A binder for this site has to cover a broad patch of aromatic and aliphatic side chains while also satisfying the backbone and histidines along its rim. The target is a bacterial metallo-beta-lactamase domain-containing protein, and the binder is a 63-residue minibinder. All structures and outcomes here are computational predictions, with no experiment to confirm them.

Target: MPNVSEGIAYQGEETLTVGPFRIQFMKTIHPVPCYAMRFEEINTGKVFVFGADSAYLPAFVPFVKEADLFLADTNLFNGNEGHPAHMTAAEVGSIAEAGEVKGLVLTHLPQKGDLNVLLEQARAAAPSVAVSLAAKHRIITI

Starting binder: MIEEIMEELSEALKKAPSEPSVRKIKLEYDEDDPDDLTFYFANGSSIELLLDSGGVQAVRVKS

Here is the predicted structure of the unmutated complex.
Amino acid sequence: MPNVSEGIAYQGEETLTVGPFRIQFMKTIHPVPCYAMRFEEINTGKVFVFGADSAYLPAFVPFVKEADLFLADTNLFNGNEGHPAHMTAAEVGSIAEAGEVKGLVLTHLPQKGDLNVLLEQARAAAPSVAVSLAAKHRIITI
Amino acid sequence: MIEEIMEELSEALKKAPSEPSVRKIKLEYDEDDPDDLTFYFANGSSIELLLDSGGVQAVRVKS
């Protein structure tokens, strides 16, 4: 019996072990149900976190802990903290820094404004983290 | 929604190779949103996650 049904009821602590991965799920804060996913590659211990759409949530810090890569909803420039559906560069950067993430990729980028400013804002909040912007067709070598 | 995602992941990943090591992660964007995330493994196989609104809608495995 797969682990799928057993993980659903536990407050964002759902877990699935299958194939190359141990996968943890965390419900995010968003108007529609969304789940962040933490993929741990069993044979290597490498960790990849897809943050999905979310407002700021302190539970992100332990969820991303020591991830090799964190892809995070960074829809807002600094000054917009506490938005009900998305995070600012400072909020995302603070999560990645506190979580000791190795690489942070800013996703769900603002449609307007200077993305170099967004990147600088995230880097200021995450001085120990390699921060970059998502881009169409981007390939990240591990 | 989470039940369907977990079931698709479970079914797709049961067929994944036993010795994969992730070498590359590819991001695809459709305008403002990432719509595809692909793990590429050392053995040449891949796992593609189809995304919408920041969530996973489907999983595809290529051996």
């Amino acid at each position: 019996m797969p682990n799928v049904s057993e993980g659903i009821a536990y407050q964002g602590e759902e877990t699935l072990t299958v194939g190359p991965f141990r996968i943890q799920f965390m419900k995010t804060i968003h108007p529609v149900p969304c789940y962040a996913m933490r993929f741990e590659e069993i044979n290597t211990g490498k960790v990849f976190v897809f943050g999905a759409d979310s407002a700021y949530l302190p539970a992100f810090v332990p969820f991303v802990k020591e991830a090799d890569l964190f892809l995070a909803d960074t829809n807002l420039f600094n000054g917009n903290e506490g938005h009900p559906a998305h995070m600012t560069a400072a909020e995302v950067g603070s999560i990645a820094e506190a979580g000791e993430v190795k690489g942070l990729v800013l996703t769900h980028l603002p449609q307007k404004g200077d993305l170099n400013v967004l990147l600088e804002q995230a880097r200021a909040a995450a001085p120990s983290v390699a921060v970059s912007l998502a881009a169409k067709h981007r390939i990240i070598t591990i | 929604m989470i039940e369907e995602i977990m079931e698709e992941l479970s079914e797709a990943l049961k067929k994944a190779p036993s010795e994969p090591s992730v070498r590359k992660i590819k991001l695809e964007y459709d305008e403002d949103d990432p719509d595809d995330l692909t793990f590429y493994f050392a053995n040449g196989s891949s796992i593609e996650l189809l995304l919408d609104s920041g969530g996973v809608q489907a999983v595809r495995v290529k051996s």

The binder lays its first helix across target Leu16, Phe25 and Tyr35, and its first strand pairs with the target's C-terminal segment. Each mutant is made from, and compared with, the best design so far, which I call the template.

The first mutant changes helix residue Met6 to Arg. The methionine rests against target Glu14, Leu16 and Phe25. The calculation is essentially indifferent, so the template stays. Arginine keeps Phe25 and reaches target Tyr10, while binder Ser10 leaves Leu16. Its long aliphatic stem probably does part of methionine's job.

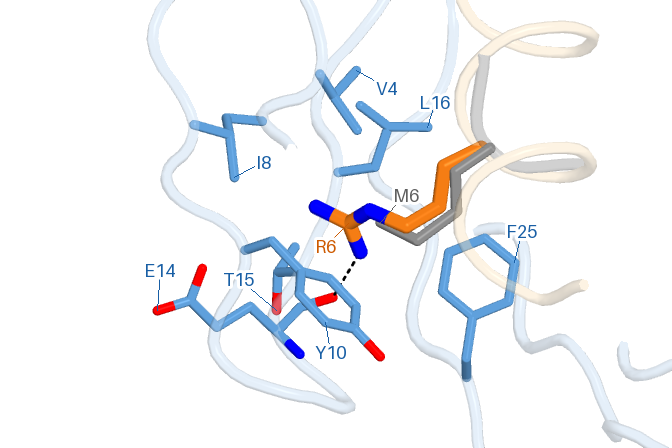
Met6 to Arg, with the old side chain gray, the new one orange, and target residues including Tyr10, Glu14, Leu16 and Phe25 blue. These views use one predicted model apiece and draw its polar contacts as dashes; some don't hold up in repeat predictions, and the text doesn't count them.

Next, Leu13 to Met comes with Asp33 to Ser. Leu13, on the helix, contacts target Val18, and Asp33, on the second strand, grazes target His108. The pair is computed to be about neutral and is not kept. Met13 extends to target Phe21 and Ile23, and Ser33 stays marginal, so extra hydrophobic contact need not bring a gain.

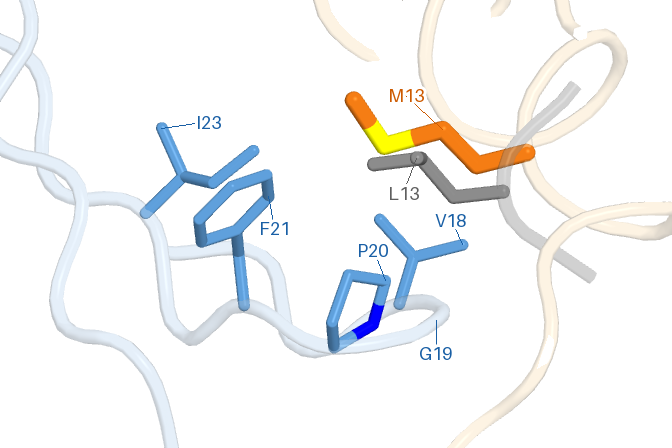
Leu13 to Met beside target Val18, Phe21 and Ile23.

Ser18 to Ala is paired with Ile25 to Val. The loop serine has a backbone hydrogen bond to target Asn43. Ile25, on the first strand, sits against target Phe48 and Ile142 and pairs with the backbone of Ile140. The calculation shows no real preference, and the template stands. Ala18 only brushes Asn43, but Val25 preserves isoleucine's contacts and adds target Leu69. A smaller beta-branched hydrophobe appears adequate.

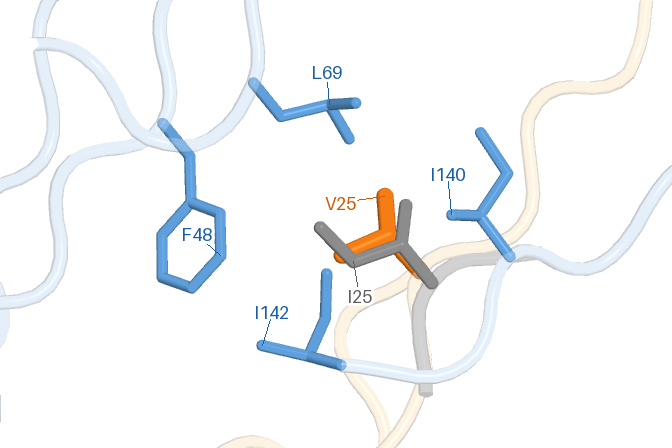
Ile25 to Val among target Phe48, Leu69, Ile140 and Ile142.

Asp32 to Gln alters a loop residue that just reaches target Gln111. It is computed to make little difference and is left out. Glutamine finds no lasting partner, suggesting that this peripheral charge matters little.

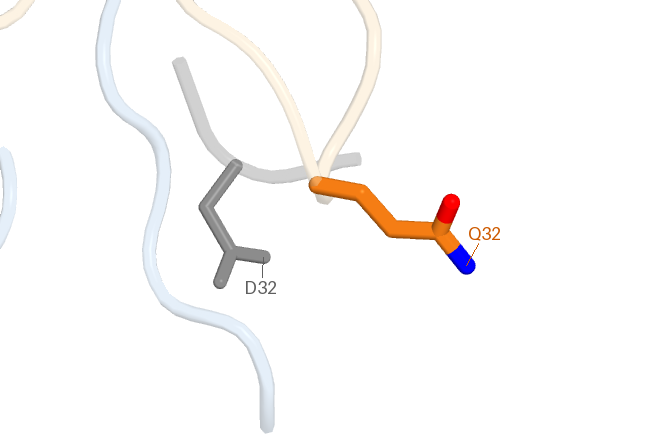
Asp32 to Gln, with the old binder laid onto the new pose and no target residue close enough to draw.

The next mutant combines Ile25 to Leu, Pro34 to Ala and Phe39 to Gln. Ile25 lies on target Phe48 and Ile142. On the second strand, Pro34 has no stable contact, while binder Phe39 meets target Phe21, Phe39 and Phe48. The calculation strongly disfavors the set. No reliable complex emerges, so new contacts cannot be read. A polar amide in an aromatic cluster is a plausible cause, but nothing isolates it.

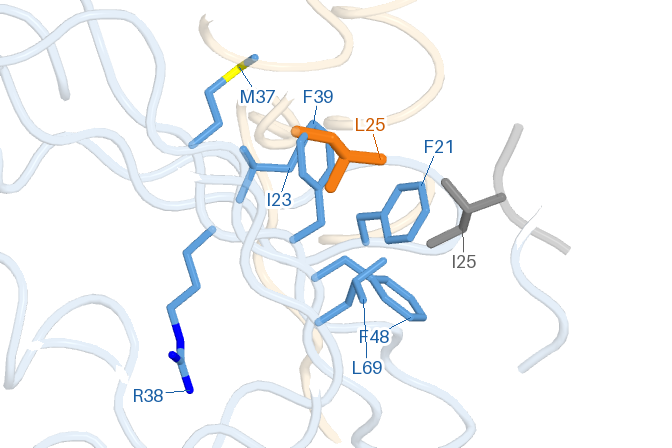
Ile25 to Leu, laid onto the earlier design's pose, near target Phe21, Phe39, Phe48 and Leu69.

Ile25 to Thr, on its own, changes the same side chain over target Phe48 and Ile142. It is computed to be unfavorable, and the binder's placement becomes uncertain. Threonine has nearly the shape of the tolerated valine, so the likely cost is a hydroxyl in nonpolar surroundings.

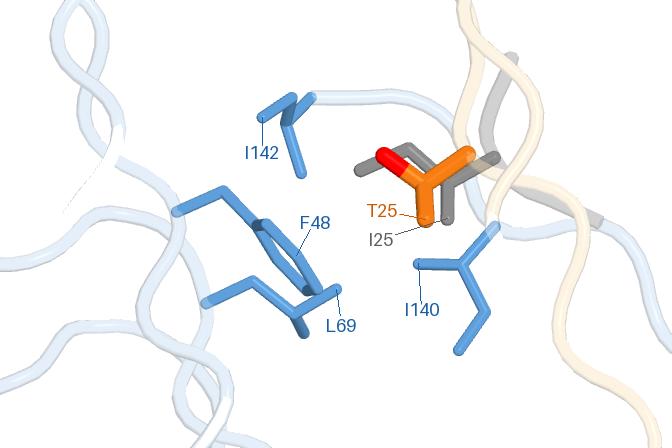
Ile25 to Thr with target Phe48, Leu69, Ile140 and Ile142.

Pro34 to Asn replaces a second-strand residue that makes no consistent contact with the target. The calculation strongly favors it, and it becomes the template. Asn34 has no regular partner either, but the first strand settles differently: Ile25 gains target Leu69, and Leu27 gains target Phe50 and Thr107. Some contacts go, including Leu27's backbone bond to target Arg138 and Tyr29's contact with target Ala134. Proline restricts the backbone and lacks an amide hydrogen, so replacing it may let the sheet seat better.

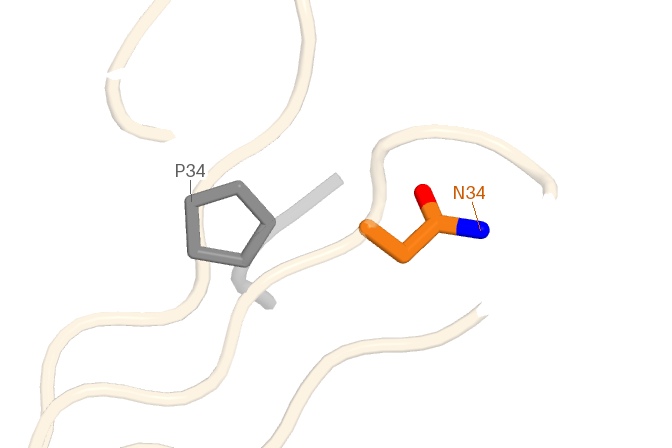
Pro34 to Asn, with the old binder laid onto the new pose and no target residue within drawing range.

Glu3 to Arg and Ala16 to Ile change a helix and a loop position, neither steadily engaged in this template. Together they are disfavored by the calculation. Arg3 skims target Glu13 and Ile16 meets target Pro20, but binder Ile25, Leu27 and Tyr29 lose target Leu69, Phe50 and Thr107, respectively. The new contact at the edge may come at the expense of central packing.

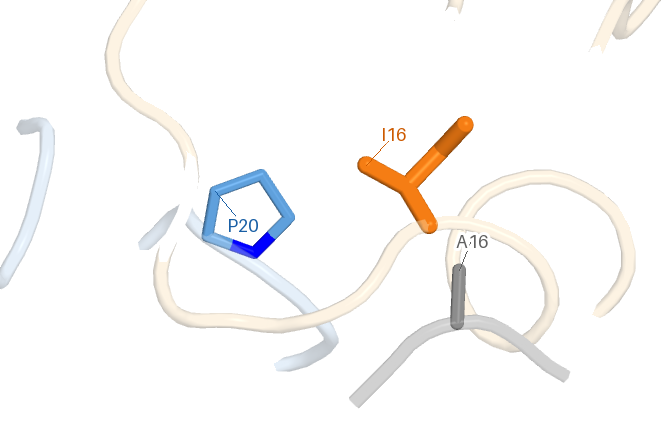
Ala16 to Ile beside target Pro20, with the old binder laid onto the new pose.

Ser21 to Lys comes with Glu28 to Ser. The loop serine lightly touches target Glu41, Thr44 and Lys46, while Glu28, on the first strand, hydrogen bonds to both side chain and backbone of target His137. This mutant is computed to be very unfavorable. Lys21 leans on Thr44, Ser28 touches His137 without those bonds, and binder Tyr29 loses its bond to target Leu109. Serine is probably too short to replace glutamate, though the lysine may share the blame.

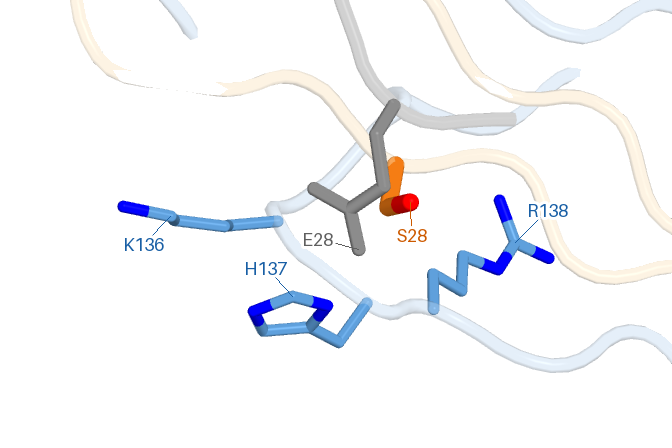
Glu28 to Ser near target Lys136, His137 and Arg138.

Glu3 to Arg returns, now with Ser21 to Thr. Glu3 has no regular partner, and Ser21 lies at the fringe of target Glu41, Thr44 and Lys46. The calculation favors the pair, and both enter the template. Neither new side chain makes a firm contact, although binder Met1 gains target Pro33 and Glu19 gains a backbone hydrogen bond to target Asn43. The local contacts do not explain the gain or say which substitution supplies it.

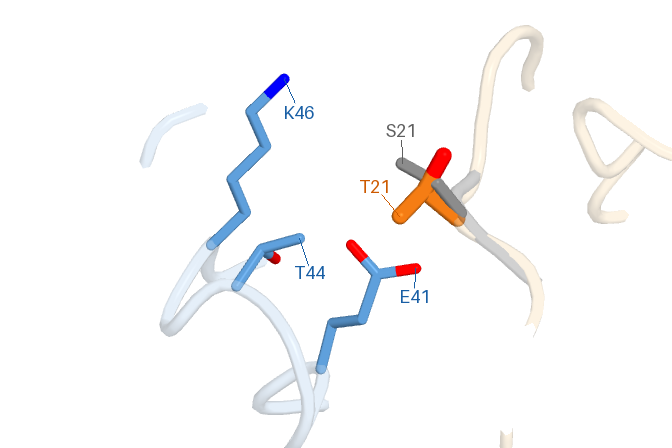
Ser21 to Thr near target Glu41, Thr44 and Lys46.

Ile5 to Lys, Pro20 to Ser and Lys26 to Glu arrive together. Helix residue Ile5 covers target Phe25 and Tyr35, binder Pro20 grazes target Glu41 and Asn43, and Lys26 lies along target Ile139. The result is computed to be unfavorable. Ser20 and Glu26 keep similar contacts, but Lys5 disengages, and binder Met1 and Ile2 lose packing too. Charge on the helix's hydrophobic face is the likeliest explanation.

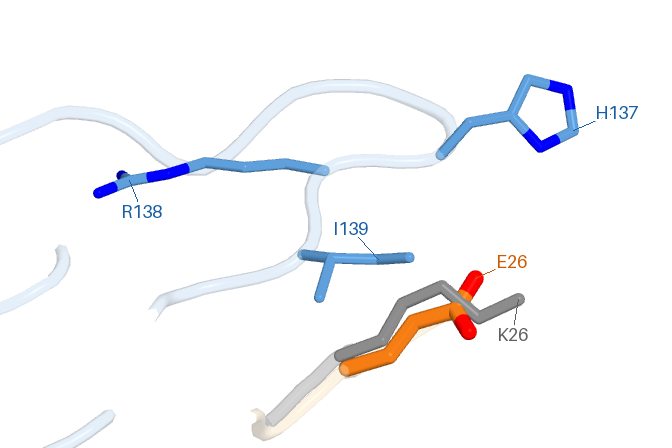
Lys26 to Glu beside target His137, Arg138 and Ile139.

Another mutant joins Tyr29 to Phe with Phe39 to Leu. Tyr29, on the first strand, contacts target Thr107 and His108 and hydrogen bonds to the backbone of Leu109, while binder Phe39 occupies the aromatic cluster. The calculation disfavors this heavily. The binder shifts, Phe29 moves to target Ala134, and Leu39 has no stable contact. Both changes look conservative, but either the lost hydroxyl or the lost ring could be responsible.

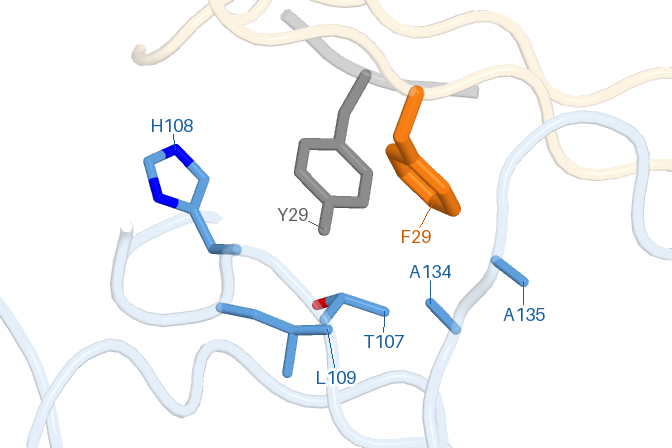
Tyr29 to Phe with target Thr107, His108, Leu109 and Ala134.

Ile2 to Leu swaps isomers at the start of the helix, against target Glu14, Phe25 and Tyr35. It is disfavored by the calculation. Leucine retains the aromatic partners but loses Glu14. Since hydrophobicity hardly changes, the position of the branch probably matters.

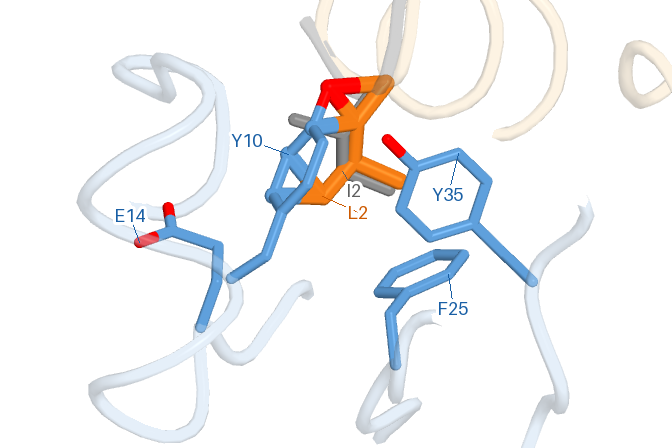
Ile2 to Leu among target Tyr10, Glu14, Phe25 and Tyr35.

Ile5 to Phe, Leu13 to Tyr and Ile47 to Phe put rings in place of aliphatic groups. Ile5 touches target Phe25 and Tyr35, Leu13 touches target Val18, and third-strand Ile47 touches target Pro20. The combination is computed to be strongly unfavorable. Each finds different target partners: Phe5 meets Phe39, Tyr13 meets Gly19 and Pro20, and Phe47 meets Phe21. Binder Leu9 also loses target Phe25, suggesting that the combined bulk displaces the helix.

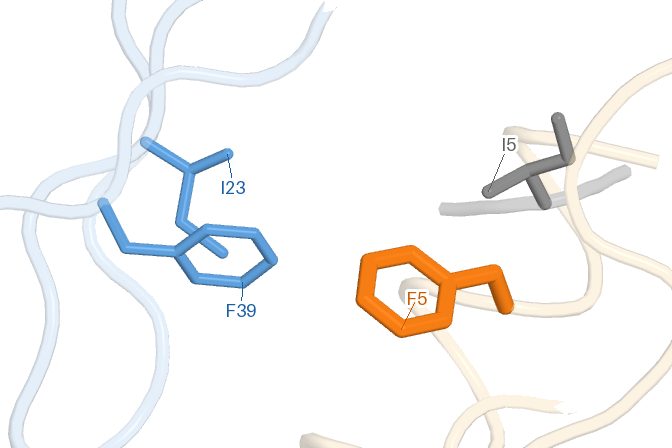
Ile5 to Phe near target Ile23 and Phe39, with the old binder laid onto the new pose.

Leu27 to Pro accompanies Asp35 to Glu. Leu27 nestles against target Phe50, Leu71 and Thr107, while second-strand Asp35 contacts Phe50 and hydrogen bonds to target His108. The calculation strongly disfavors the pair and gives no dependable binding geometry. Proline probably disrupts the pairing strand while removing leucine's packing, although the longer acid may contribute.

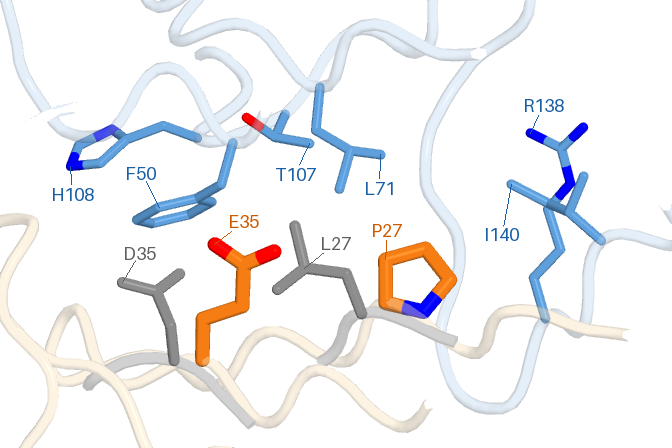
Leu27 to Pro and Asp35 to Glu with target Phe50, Leu71, Thr107 and His108.

Next come Leu13 to Lys, Ile25 to Thr and Tyr29 to Trp. On the target, Leu13 contacts Val18; Ile25 contacts Phe48, Leu69 and Ile142; and Tyr29 engages Thr107 through Leu109. This set is computed to be highly unfavorable, with no trustworthy placement. Thr25 is already disfavored alone on an earlier template, and the added charge and larger ring may compound it.

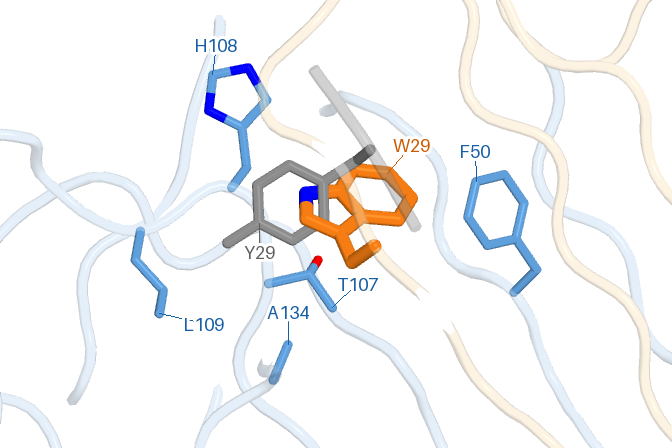
Tyr29 to Trp near target Phe50, Thr107, His108 and Leu109.

Ser18 to Pro, Pro20 to Ala and Ser53 to Glu all fall in binder loops. Ser18 has its backbone bond to target Asn43, Pro20 brushes target Glu41 and Asn43, and Ser53 skims target Val32, Pro33 and Cys34. The calculation favors this mutant, making it the template. Pro18 gives up the bond, Ala20 settles on target Pro20, and Glu53 hydrogen bonds to target His30 despite the nearby negative charge of target Asp53. Binder Leu9 and Leu13 gain target Met37 and Phe21, respectively, while binder Phe39 loses target Phe48. The new bond, the reshaped loop or both could account for the gain.

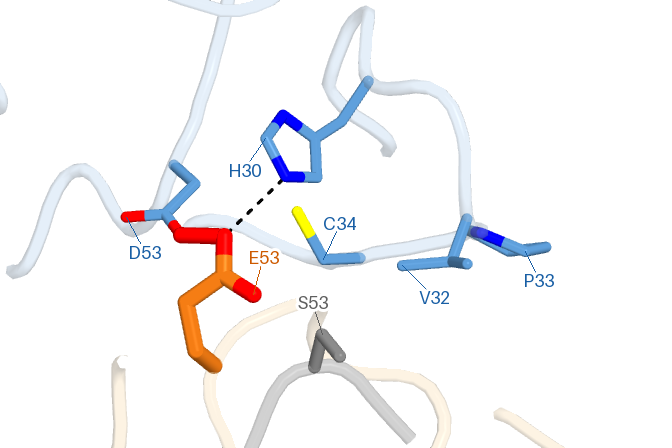
Ser53 to Glu near target His30, Pro33 and Asp53.

Met6 to Arg is now combined with Glu31 to Lys. Here Met6 rests on target Leu16 and Phe25, and loop residue Glu31 just reaches target Gln111. The pair is computed to be unfavorable. Arg6 keeps that packing and bonds to the backbone of target Thr15, while Lys31 remains marginal. Elsewhere, binder Leu9 loses target Met37 and Tyr29 loses target Thr107. Because Arg6 is neutral in the starting binder, the cost may come from Lys31 or from the changed background.

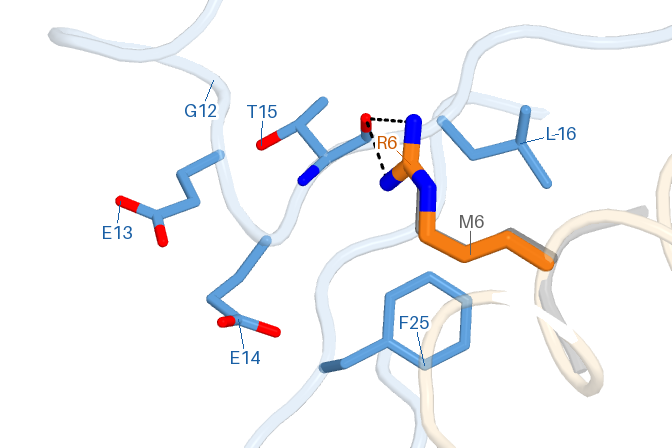
Met6 to Arg beside target Thr15, Leu16 and Phe25.

The best design overall carries Glu3 to Arg, Ser18 to Pro, Pro20 to Ala, Ser21 to Thr, Pro34 to Asn and Ser53 to Glu. The calculation strongly favors it over the start and predicts its interface with confidence.

Final binder: MIREIMEELSEALKKAPPEATVRKIKLEYDEDDNDDLTFYFANGSSIELLLDEGGVQAVRVKS

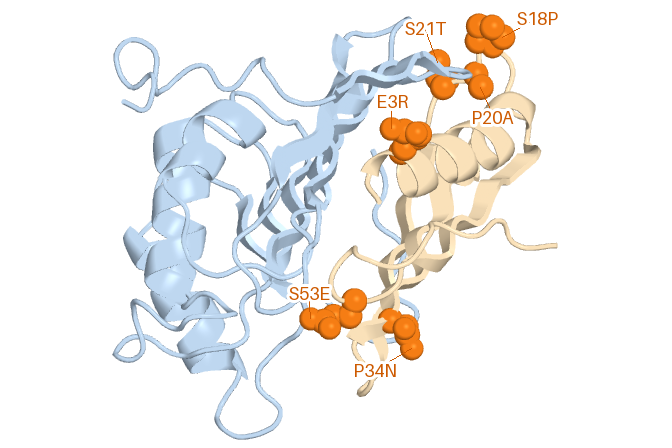
The final complex, with the target pale blue, the binder pale orange, and side chains that differ from the start as orange spheres.

For this target, the predictions favor a binder whose first strand pairs with the C-terminal backbone and presents aliphatic side chains at positions 25 and 27 to target Phe48, Phe50, Leu69 and Leu71. Isoleucine or valine appears to serve at 25. On the helix, binder Ile2, Ile5, Met6, Leu9 and Leu13 cover the surface around target Val18, Phe25 and Tyr35, while binder Phe39 and Phe41 bring rings to target Phe21. At the rim, the favored design hydrogen bonds to target His137, His108 and His30 through Glu28, Asp35 and Glu53, and to the backbone of target Leu109 through Tyr29. Positions outside the interface count as well, since the largest computed gain comes from asparagine replacing proline at 34.

The predictions disfavor threonine at 25 and leucine at 2. With less certainty, because the evidence comes from combined substitutions, they also argue against lysine or bulky rings at 5 and 13, proline at 27, shortening Glu28, replacing Tyr29, and removing the ring at binder position 39.